The target was vanillate O-demethylase oxygenase from Nitratireductor indicus.

Target sequence: MSGHARAVWVAVAESGEVGRHLLACNAGDRPLVLFRRENGDPAALDDECWHRMLPLSNGRLEGDQLICAYHGLAFDPEGRCVRARLGPPPRNACVQAYPAVEAHGMVWVRIEMTEMPENGGSIGLGSVRSALPPQ

Starting minibinder sequence: MEKPFLRRVRIRKLSGDRRQIEVEIGDQKIIFPFRQSDLLRNPDHFFKVFADIAKEFFDDFDDELVKEFQQAFNKLIRKLKRLQ

Co-folded model of the target and the binder:
């Protein structure tokens, strides 16, 4: 238990870039796939298929289900496998889903992050620290 | 338990005029890209936008945190203007 996991809201795409198609993007180092549900709400999943062989963004969107290109598993916007090509879907097949909202012309995704080391620091403008001490 | 507090407001350079503001309050963080020229042209507008975003995403974002954020934001704007 590190205790440093943080909830981070990341603006990952402009609202106009997200539609009824699969859009690969990143939240920091985390590859994601974005799409809109049929009702217009954004959805965000890890861009790695359950089999870990292909990005989910290489698949296709059918209704509100993302169909993996490799084995045809279908995932709902919450990352649960809801359909398989043969037989019932595996009960443990899932991908990580992330809360996604639309605000201020952007699509935002909430991720949990451990505290990250500084990557060589800020360049140019420097960090502005609050008058409050760091914790 | 304890009231969350403003931990850090940081701007990182992305490329050219593009920047990214990072706002940390308690255990939560917002990352938002912007153009520095847009920010400096109308900083009051951008403060309102950032405050609205914070109210939407941060738990317990109250009037005291708004004041702290305003103070940190004003310091940031002064620093950015001096670097020009």
């Amino acid at each position: 238990m590190s205790g440093h996991a943080r909830a981070v809201w990341v603006a990952v795409a402009e609202s106009g870039e997200v539609g009824r198609h699969l859009l690969a993007c990143n939240a920091g180092d985390r590859p994601l796939v974005l799409f809109r549900r049929e009702n217009g709400d954004p959805a965000a999943l890890d861009d790695e298929c359950w089999h870990r062989m292909l990005p989910l963004s290489n698949g296709r969107l059918e209704g509100d289900q993302l169909i993996c290109a490799y084995h045809g598993l279908a995932f709902d916007p919450e990352g649960r496998c809801v359909r398989a090509r043969l037989g019932p879907p595996p009960r443990n097949a899932c991908v990580q889903a992330y809360p996604a909202v639309e605000a201020h012309g952007m699509v935002w995704v909430r991720i949990e992050m451990t505290e990250m080391p500084e990557n060589g620091g800020s360049i140019g403008l420097g960090s502005v620290r609050s008058a409050l001490p760091p914790q | 338990m304890e009231k969350p507090f403003l931990r850090r407001v940081r701007i990182r350079k992305l490329s050219g005029d593009r920047r990214q503001i990072e706002v940390e309050i308690g255990d939560q963080k917002i990352i938002f890209p912007f153009r520095q020229s847009d920010l400096l042209r109308n900083p009051d507008h951008f403060f309102k936008v950032f405050a609205d975003i914070a109210k939407e995403f941060f738990d317990d974002f109250d009037d005291e945190l708004v004041k702290e954020f305003q103070q940190a934001f004003n310091k940031l704007i002064r620093k950015l203007k001096r670097l020009q």

All structures and binding effects described here, however plausible, were computed rather than measured.

## Candidate 1

The binder edits E24D, F32L and F57L were predicted to impair binding. They shortened an acid on strand 2 and replaced aromatic rings on strand 3 and helix 2. Neither this candidate nor the starting design docked convincingly, so no contacts explained the difference. The starting design remained the current lead.

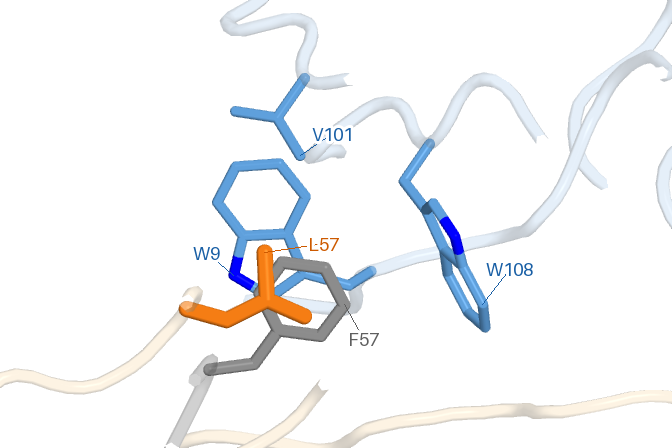
F57L near target Trp9, Val101 and Trp108, with the old side chain gray, the new one orange and target residues blue. In every panel, a dashed line is a polar contact in that particular model; a bond that most other predictions lack is treated as absent in the text.

## Candidate 2

With K29M and L76R, the design ranked better and became the current lead. A credible pose emerged, in which Met29 on strand 3 formed backbone hydrogen bonds with target Ala7 and Trp9 and packed against target Val8 and Met116. A flexible, nonpolar chain plausibly suited that patch better than charged lysine. Arg76 on helix 3 made no lasting target contact, though an indirect contribution remained possible.

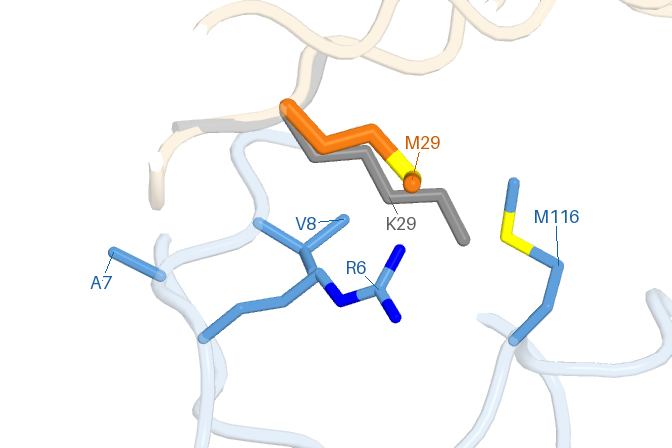
K29M near target Arg6, Ala7, Val8 and Met116, with the old binder overlaid on the new pose.

## Candidate 3

R18D, H45V and F46Y were predicted to diminish binding and were dropped. Arg18 on strand 2 had hydrogen-bonded to the backbone of target Leu125. On helix 2, Phe46 had rested against target Leu132, while His45 grazed target Leu132 and Pro133. The candidate had no reliable pose, perhaps because aspartate could not replace arginine as a long hydrogen-bond donor.

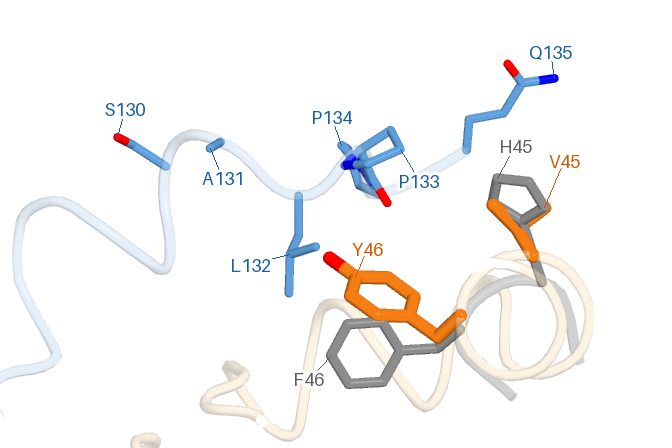
F46Y and H45V near target Ala131, Leu132 and Pro133.

## Candidate 4

Combining R18F, I31V and D52Y ranked far worse, so the current lead stayed. Phenylalanine could not supply Arg18's side-chain hydrogen bonding. Ile31 on strand 3 had packed against target Val8 and paired its backbone with target Trp9 and Ala11, whereas Asp52 on helix 2 only brushed target His104. With no trustworthy pose, the loss could not be assigned to one edit.

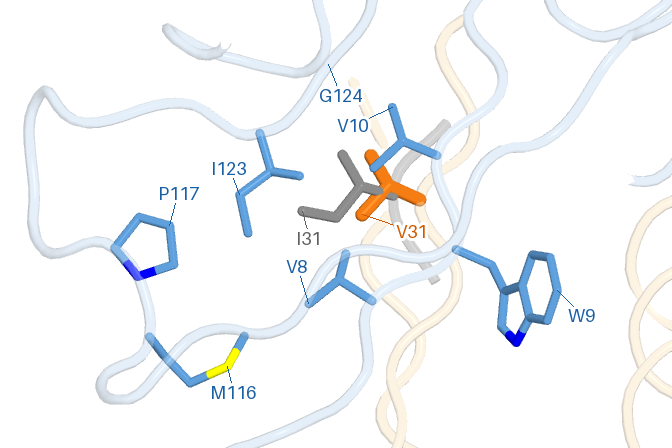
I31V near target Val8, Trp9, Val10 and Ile123.

## Candidate 5

P33Y and E56V were predicted to destabilize the complex and were not kept. Pro33 on strand 3 had nestled against target Leu125 and Val128, and Glu56 on helix 2 had hydrogen-bonded to target His104. Docking became uncertain. Tyrosine may have been too large for the proline's site, and valine had no polar group to offer the histidine.

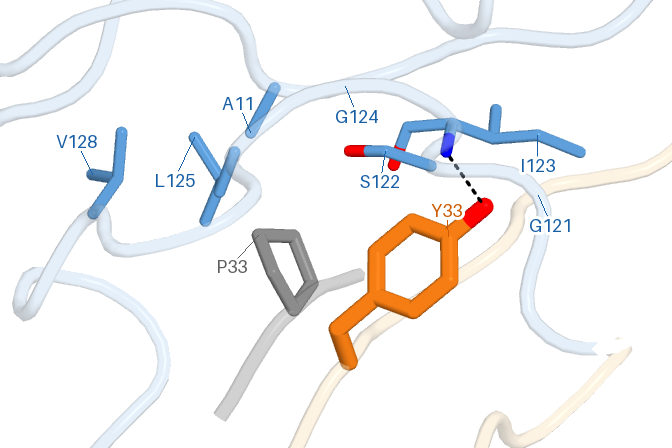
P33Y near target Gly124, Leu125 and Val128.

## Candidate 6

P4L and V49T left predicted binding about the same and were set aside. Loop position 4 stayed clear of the target. On helix 2, Val49 had skimmed target Ala131, while the similarly shaped Thr49 packed against target Leu132 and Pro133. Binder Arg18, Gln28 and Phe32 gained contacts, but Ile31 lost its backbone bond to target Ala11, and these changes may have offset each other.

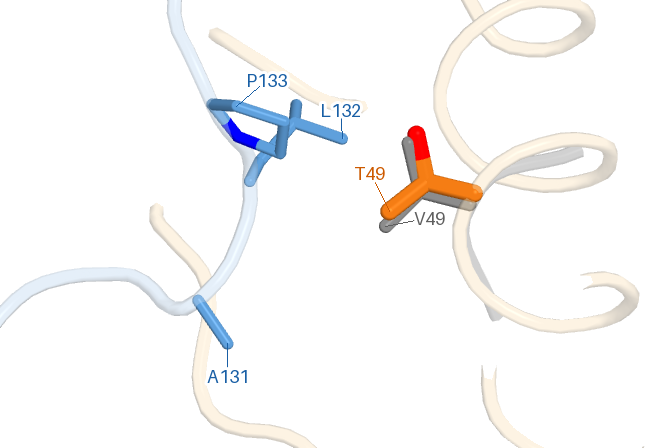
V49T near target Ala131, Leu132 and Pro133.

## Candidate 7

The candidate carrying R8E, D27T and H45K ranked level with the current lead and did not replace it. Loop residue Thr27 grazed target Arg6 and Ala7 as aspartate had. Position 8 on strand 1 lost a faint touch with target Met116, and position 45 with target Leu132 and Pro133. Such marginal contacts apparently tolerated changes of charge.

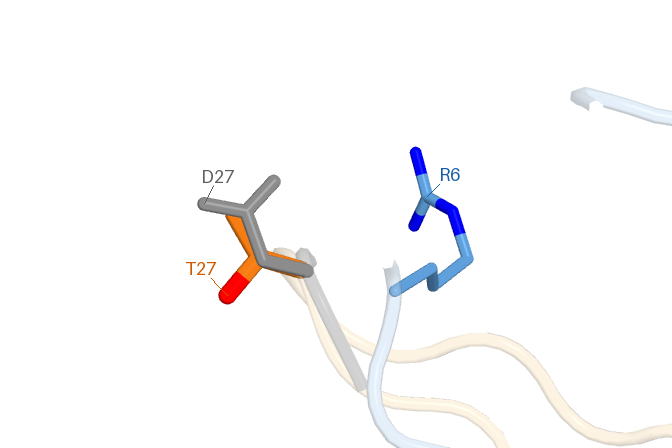
D27T beside target Arg6.

## Candidate 8

I31E, F32W and F57W were predicted neither to boost nor to diminish binding, and were not retained. The pose differed, yet Glu31 preserved the backbone pairing and packed against target Val8 and Val10. Trp32 kept target Ala11 and Trp108 but lost target Ala131. Trp57 kept target Trp9, Val101 and Trp108 and also reached target Pro133 and Pro134. Larger rings thus seemed to fit, without net benefit in this combination.

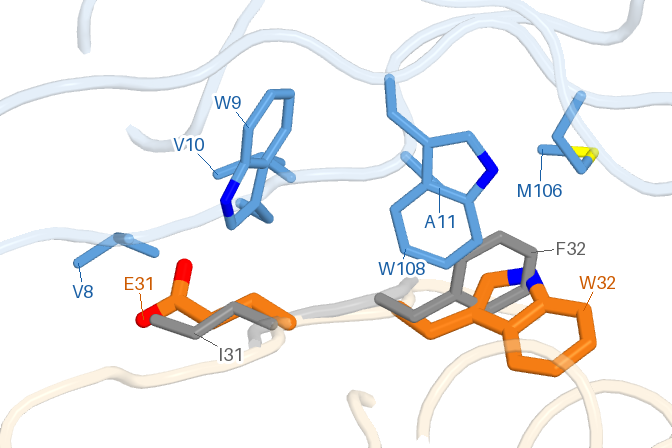
I31E and F32W near target Val8, Trp9, Val10, Ala11 and Trp108, with the old binder overlaid on the new pose.

## Candidate 9

R8E, M29V and D38R ranked worse and were discarded. No dependable pose remained. R8E had been tolerated in candidate 7, which pointed toward the other edits. Short, branched valine may have failed to span target Val8 and Met116 as Met29 had. The charge reversal on helix 1, where Asp38 lightly touched target Ser130 and Leu132, could also have contributed.

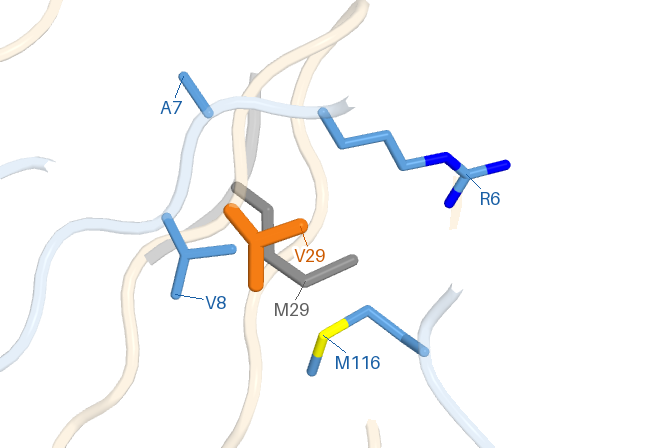
M29V near target Arg6, Ala7, Val8 and Met116.

## Candidate 10

Together, D27F, D52H and E56N were predicted to impair binding severely, and the current lead stood. Asp27 had lain at the edge of target Arg6 and Ala7, while Asp52 grazed target His104 and Glu56 hydrogen-bonded to it. The candidate did not dock reliably. As in candidates 4 and 5, removing acidic side chains near that histidine accompanied a setback, though never in isolation.

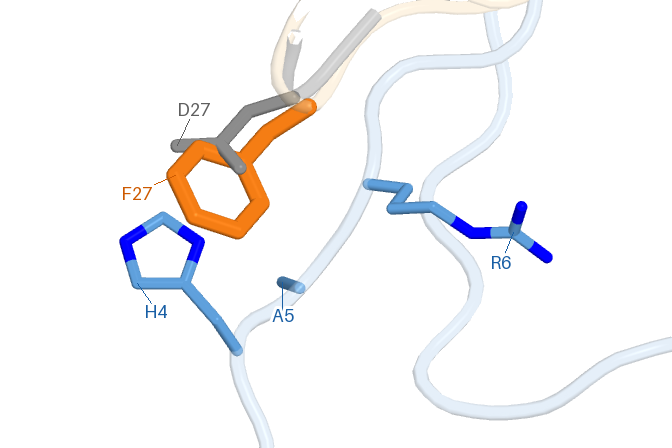
D27F near target His4, Ala5 and Arg6.

## Candidate 11

D38A and F46K were predicted to destabilize the complex and were left behind. Asp38 had made only glancing contact with target Ser130 and Leu132, whereas Phe46 had packed on that leucine. The pose became doubtful. Lysine was probably a poor partner for the leucine, consistent with the setback when the more polar tyrosine occupied position 46 in candidate 3.

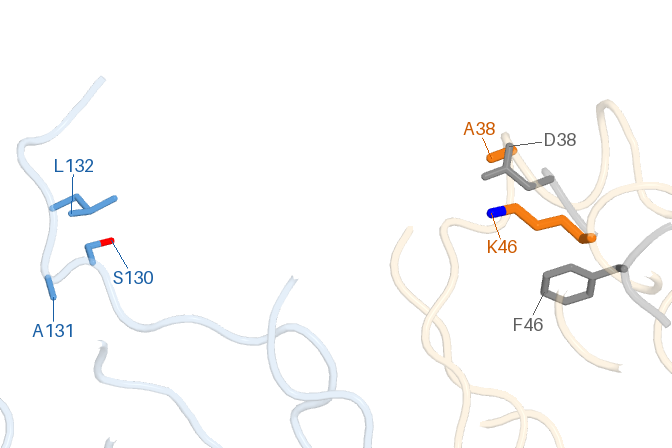
F46K and D38A near target Ser130, Ala131 and Leu132.

## Candidate 12

R8D, E22A and F69L were predicted to improve binding, and all passed into the current lead. Arg8 on strand 1 and Glu22 on strand 2 had each brushed target Met116, but their shorter replacements made no persistent contact. Position 69 on helix 3 stayed off the interface. These contacts did not explain the gain.

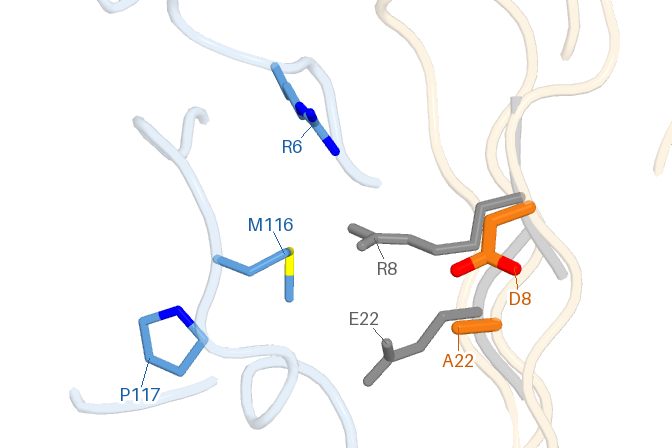
E22A and R8D near target Arg6, Met116 and Pro117.

## Candidate 13

With R12P, D27N and M29Q, the design ranked far worse and was dropped. Asn27 kept a backbone bond to target Ala7, and Gln29 retained methionine's backbone pairing and its packing on target Val8 and Met116. Pro12 lost only Arg12's slight contact with target Glu118 and Ser122. The contacts barely accounted for the decline, but proline may have distorted strand 1, or a polar amide may have suited position 29 poorly.

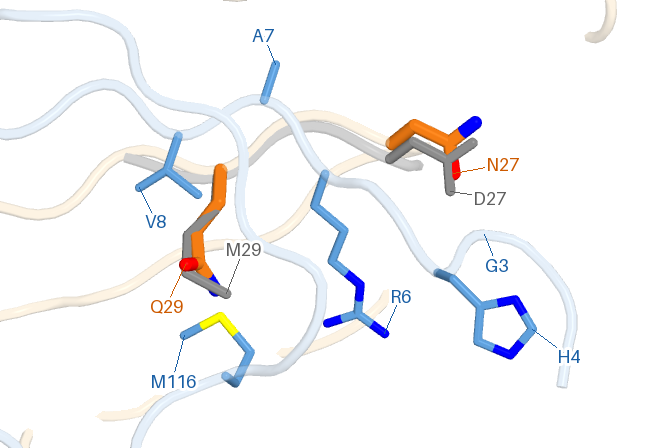
M29Q and D27N near target Arg6, Ala7, Val8 and Met116.

## Candidate 14

R12K, R35L and F57L were predicted to boost binding greatly, and this candidate became the current lead. Lys12 packed against target Gly121 and hydrogen-bonded to its backbone. On strand 3, Arg35 had grazed target Arg129 and Ser130, whereas Leu35 packed on that arginine, possibly relieving repulsion between positive charges. Leu57 kept phenylalanine's partners, target Trp9, Val101 and Trp108.

The pose shifted, bringing binder Arg10 against target Asn119, and binder Leu14 and Arg18 to target Gly124. Binder Glu24 lost target Arg6, Met29 lost target Val8, and Ile31 lost its bond to target Ala11. F57L had also appeared in the lower-ranked candidate 1, so it was not demonstrably helpful alone.

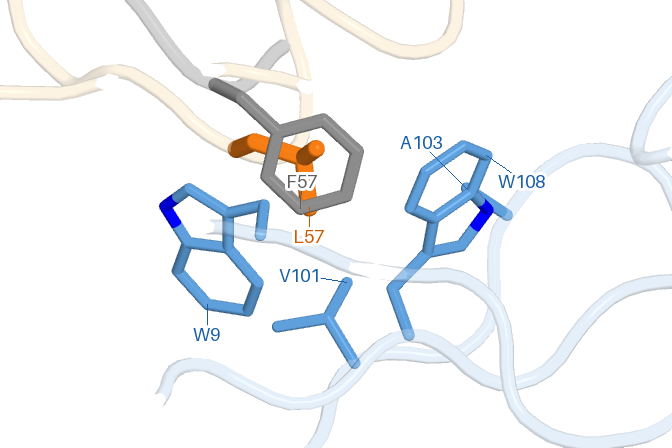
F57L near target Trp9, Val101, Ala103 and Trp108.

## Candidate 15

M29F, P33M and I53Y were predicted to diminish binding sharply and were not adopted. Met29 had packed on target Met116, and Pro33 had fitted against target Gly124 and Ala131, with a backbone bond to the latter. Ile53 on helix 2 had contacted target Ala103, His104 and Trp108. Every replacement was larger and no convincing pose survived, suggesting crowding at one or more sites.

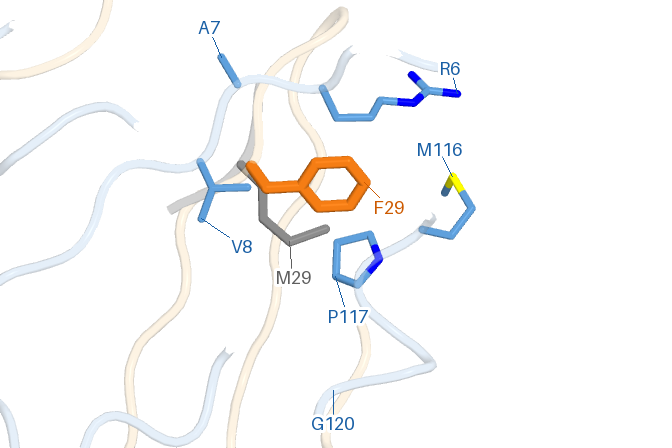
M29F near target Ala7, Val8, Met116 and Gly120.

## Candidate 16

The pair I30L and L35G ranked far worse, leaving the current lead in place. Position 30 on strand 3 exchanged target Trp108 for target Trp9, and Gly35 had no side chain to lay against target Arg129. The pose moved, and despite some new contacts, binder Arg10, Lys12 and Leu14 lost their links to target Asn119, Gly121 and Gly124, respectively. Altered branching or glycine's flexibility may have unsettled the strand.

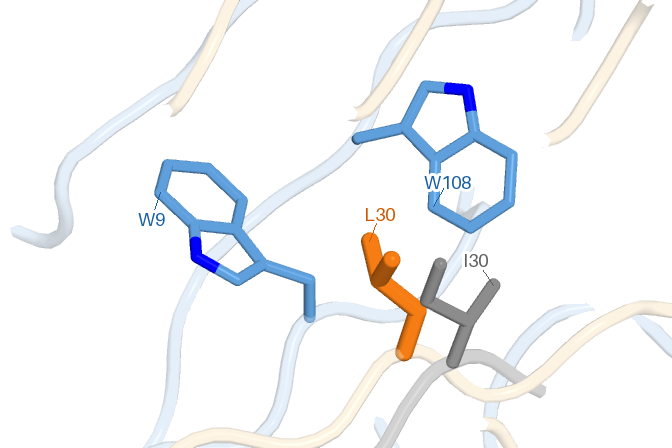
I30L near target Trp9 and Trp108.

## Candidate 17

Q28E and K67R made little difference to predicted binding and were not carried forward. Glu28 on strand 3 retained glutamine's hydrogen bond to target Trp9, packed on target Ala7 and formed a salt bridge with target Arg110. Position 67 on helix 3 remained away from the target. The cost of stripping water from the charges may have cancelled the salt bridge's benefit.

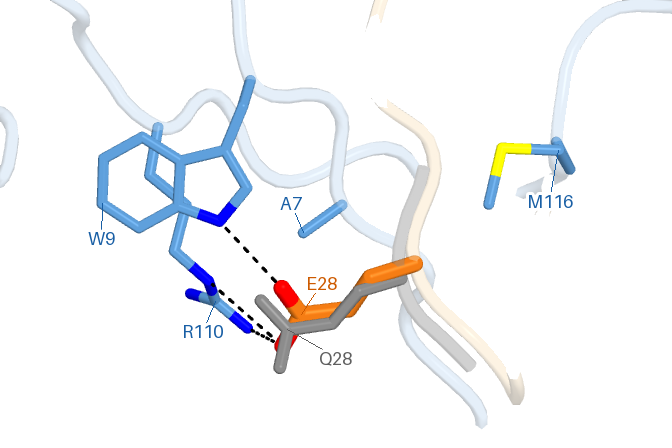
Q28E near target Ala7, Trp9, Arg110 and Met116.

## Candidate 18

R10T and R18D were predicted to impair binding and were not kept. Arg10 on strand 1 had packed against and hydrogen-bonded to target Asn119. Arg18 had bonded to the backbone of target Gly124, Val128 and Arg129. Neither short replacement held a target contact, and the pose shifted, costing binder Lys12 and Leu14 contacts too. Long hydrogen-bond donors appeared to help secure this region.

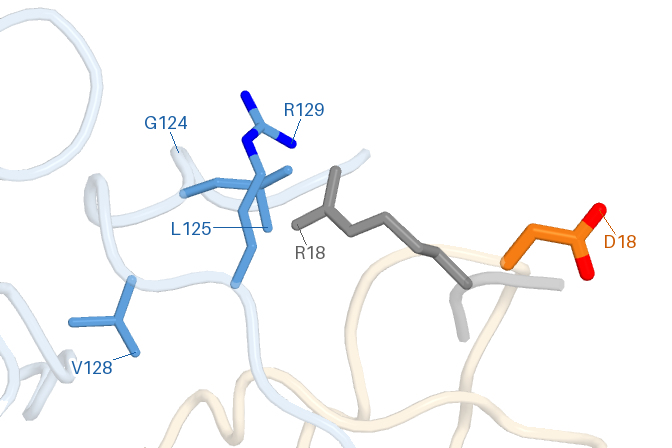
R18D near target Gly124, Leu125, Val128 and Arg129.

## What the predictions favored

Candidate 14 was the best overall, ranking far better than the start, with a confidently modelled interface. It carried R8D, R12K, E22A, K29M, R35L, F57L, F69L and L76R.

Final sequence: MEKPFLRDVRIKKLSGDRRQIAVEIGDQMIIFPFLQSDLLRNPDHFFKVFADIAKELFDDFDDELVKELQQAFNKRIRKLKRLQ

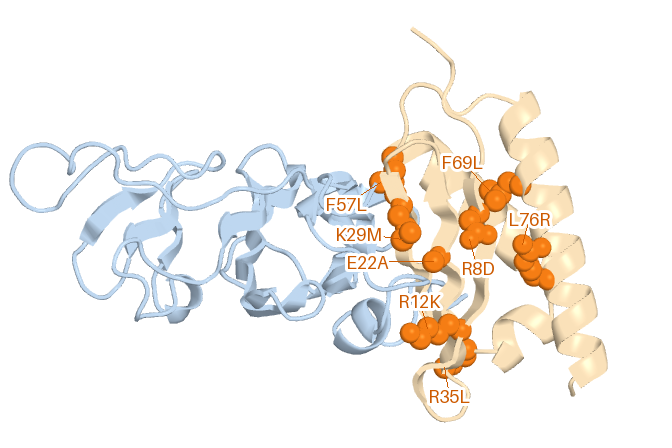
The final complex, with the target pale blue, the binder pale orange and side chains differing from the start as orange spheres.

The predictions favored backbone pairing of binder residues 27, 29 and 31 with target Ala7 and Trp9. At position 29 they favored flexible, nonpolar methionine over lysine, valine, glutamine or phenylalanine, although each comparison included other edits.

Hydrophobic side chains carried the adjoining surface. Binder Ile30, Phe32, Ile53 and Leu57 gathered around target Trp108, while Phe32, Phe46 and Val49 covered target Leu132. Position 57 accommodated leucine or an aromatic ring. Compact Pro33 fitted against target Gly124 and Ala131, and binder Leu14 and Leu35 met target Leu125 and Arg129, respectively.

Along target Asn119 to Arg129, the predictions favored long hydrogen-bond donors, namely binder Arg10, Lys12, Arg18 and Gln20, which mostly engaged the target backbone. Near target His104, they favored keeping binder Asp52 and Glu56.

Changes to avoid, judging from grouped edits, were replacing Arg18, enlarging positions 33 or 53, making position 46 polar, and placing proline at 12 or glycine at 35. Extra contacts, even a salt bridge, did not by themselves improve predicted binding.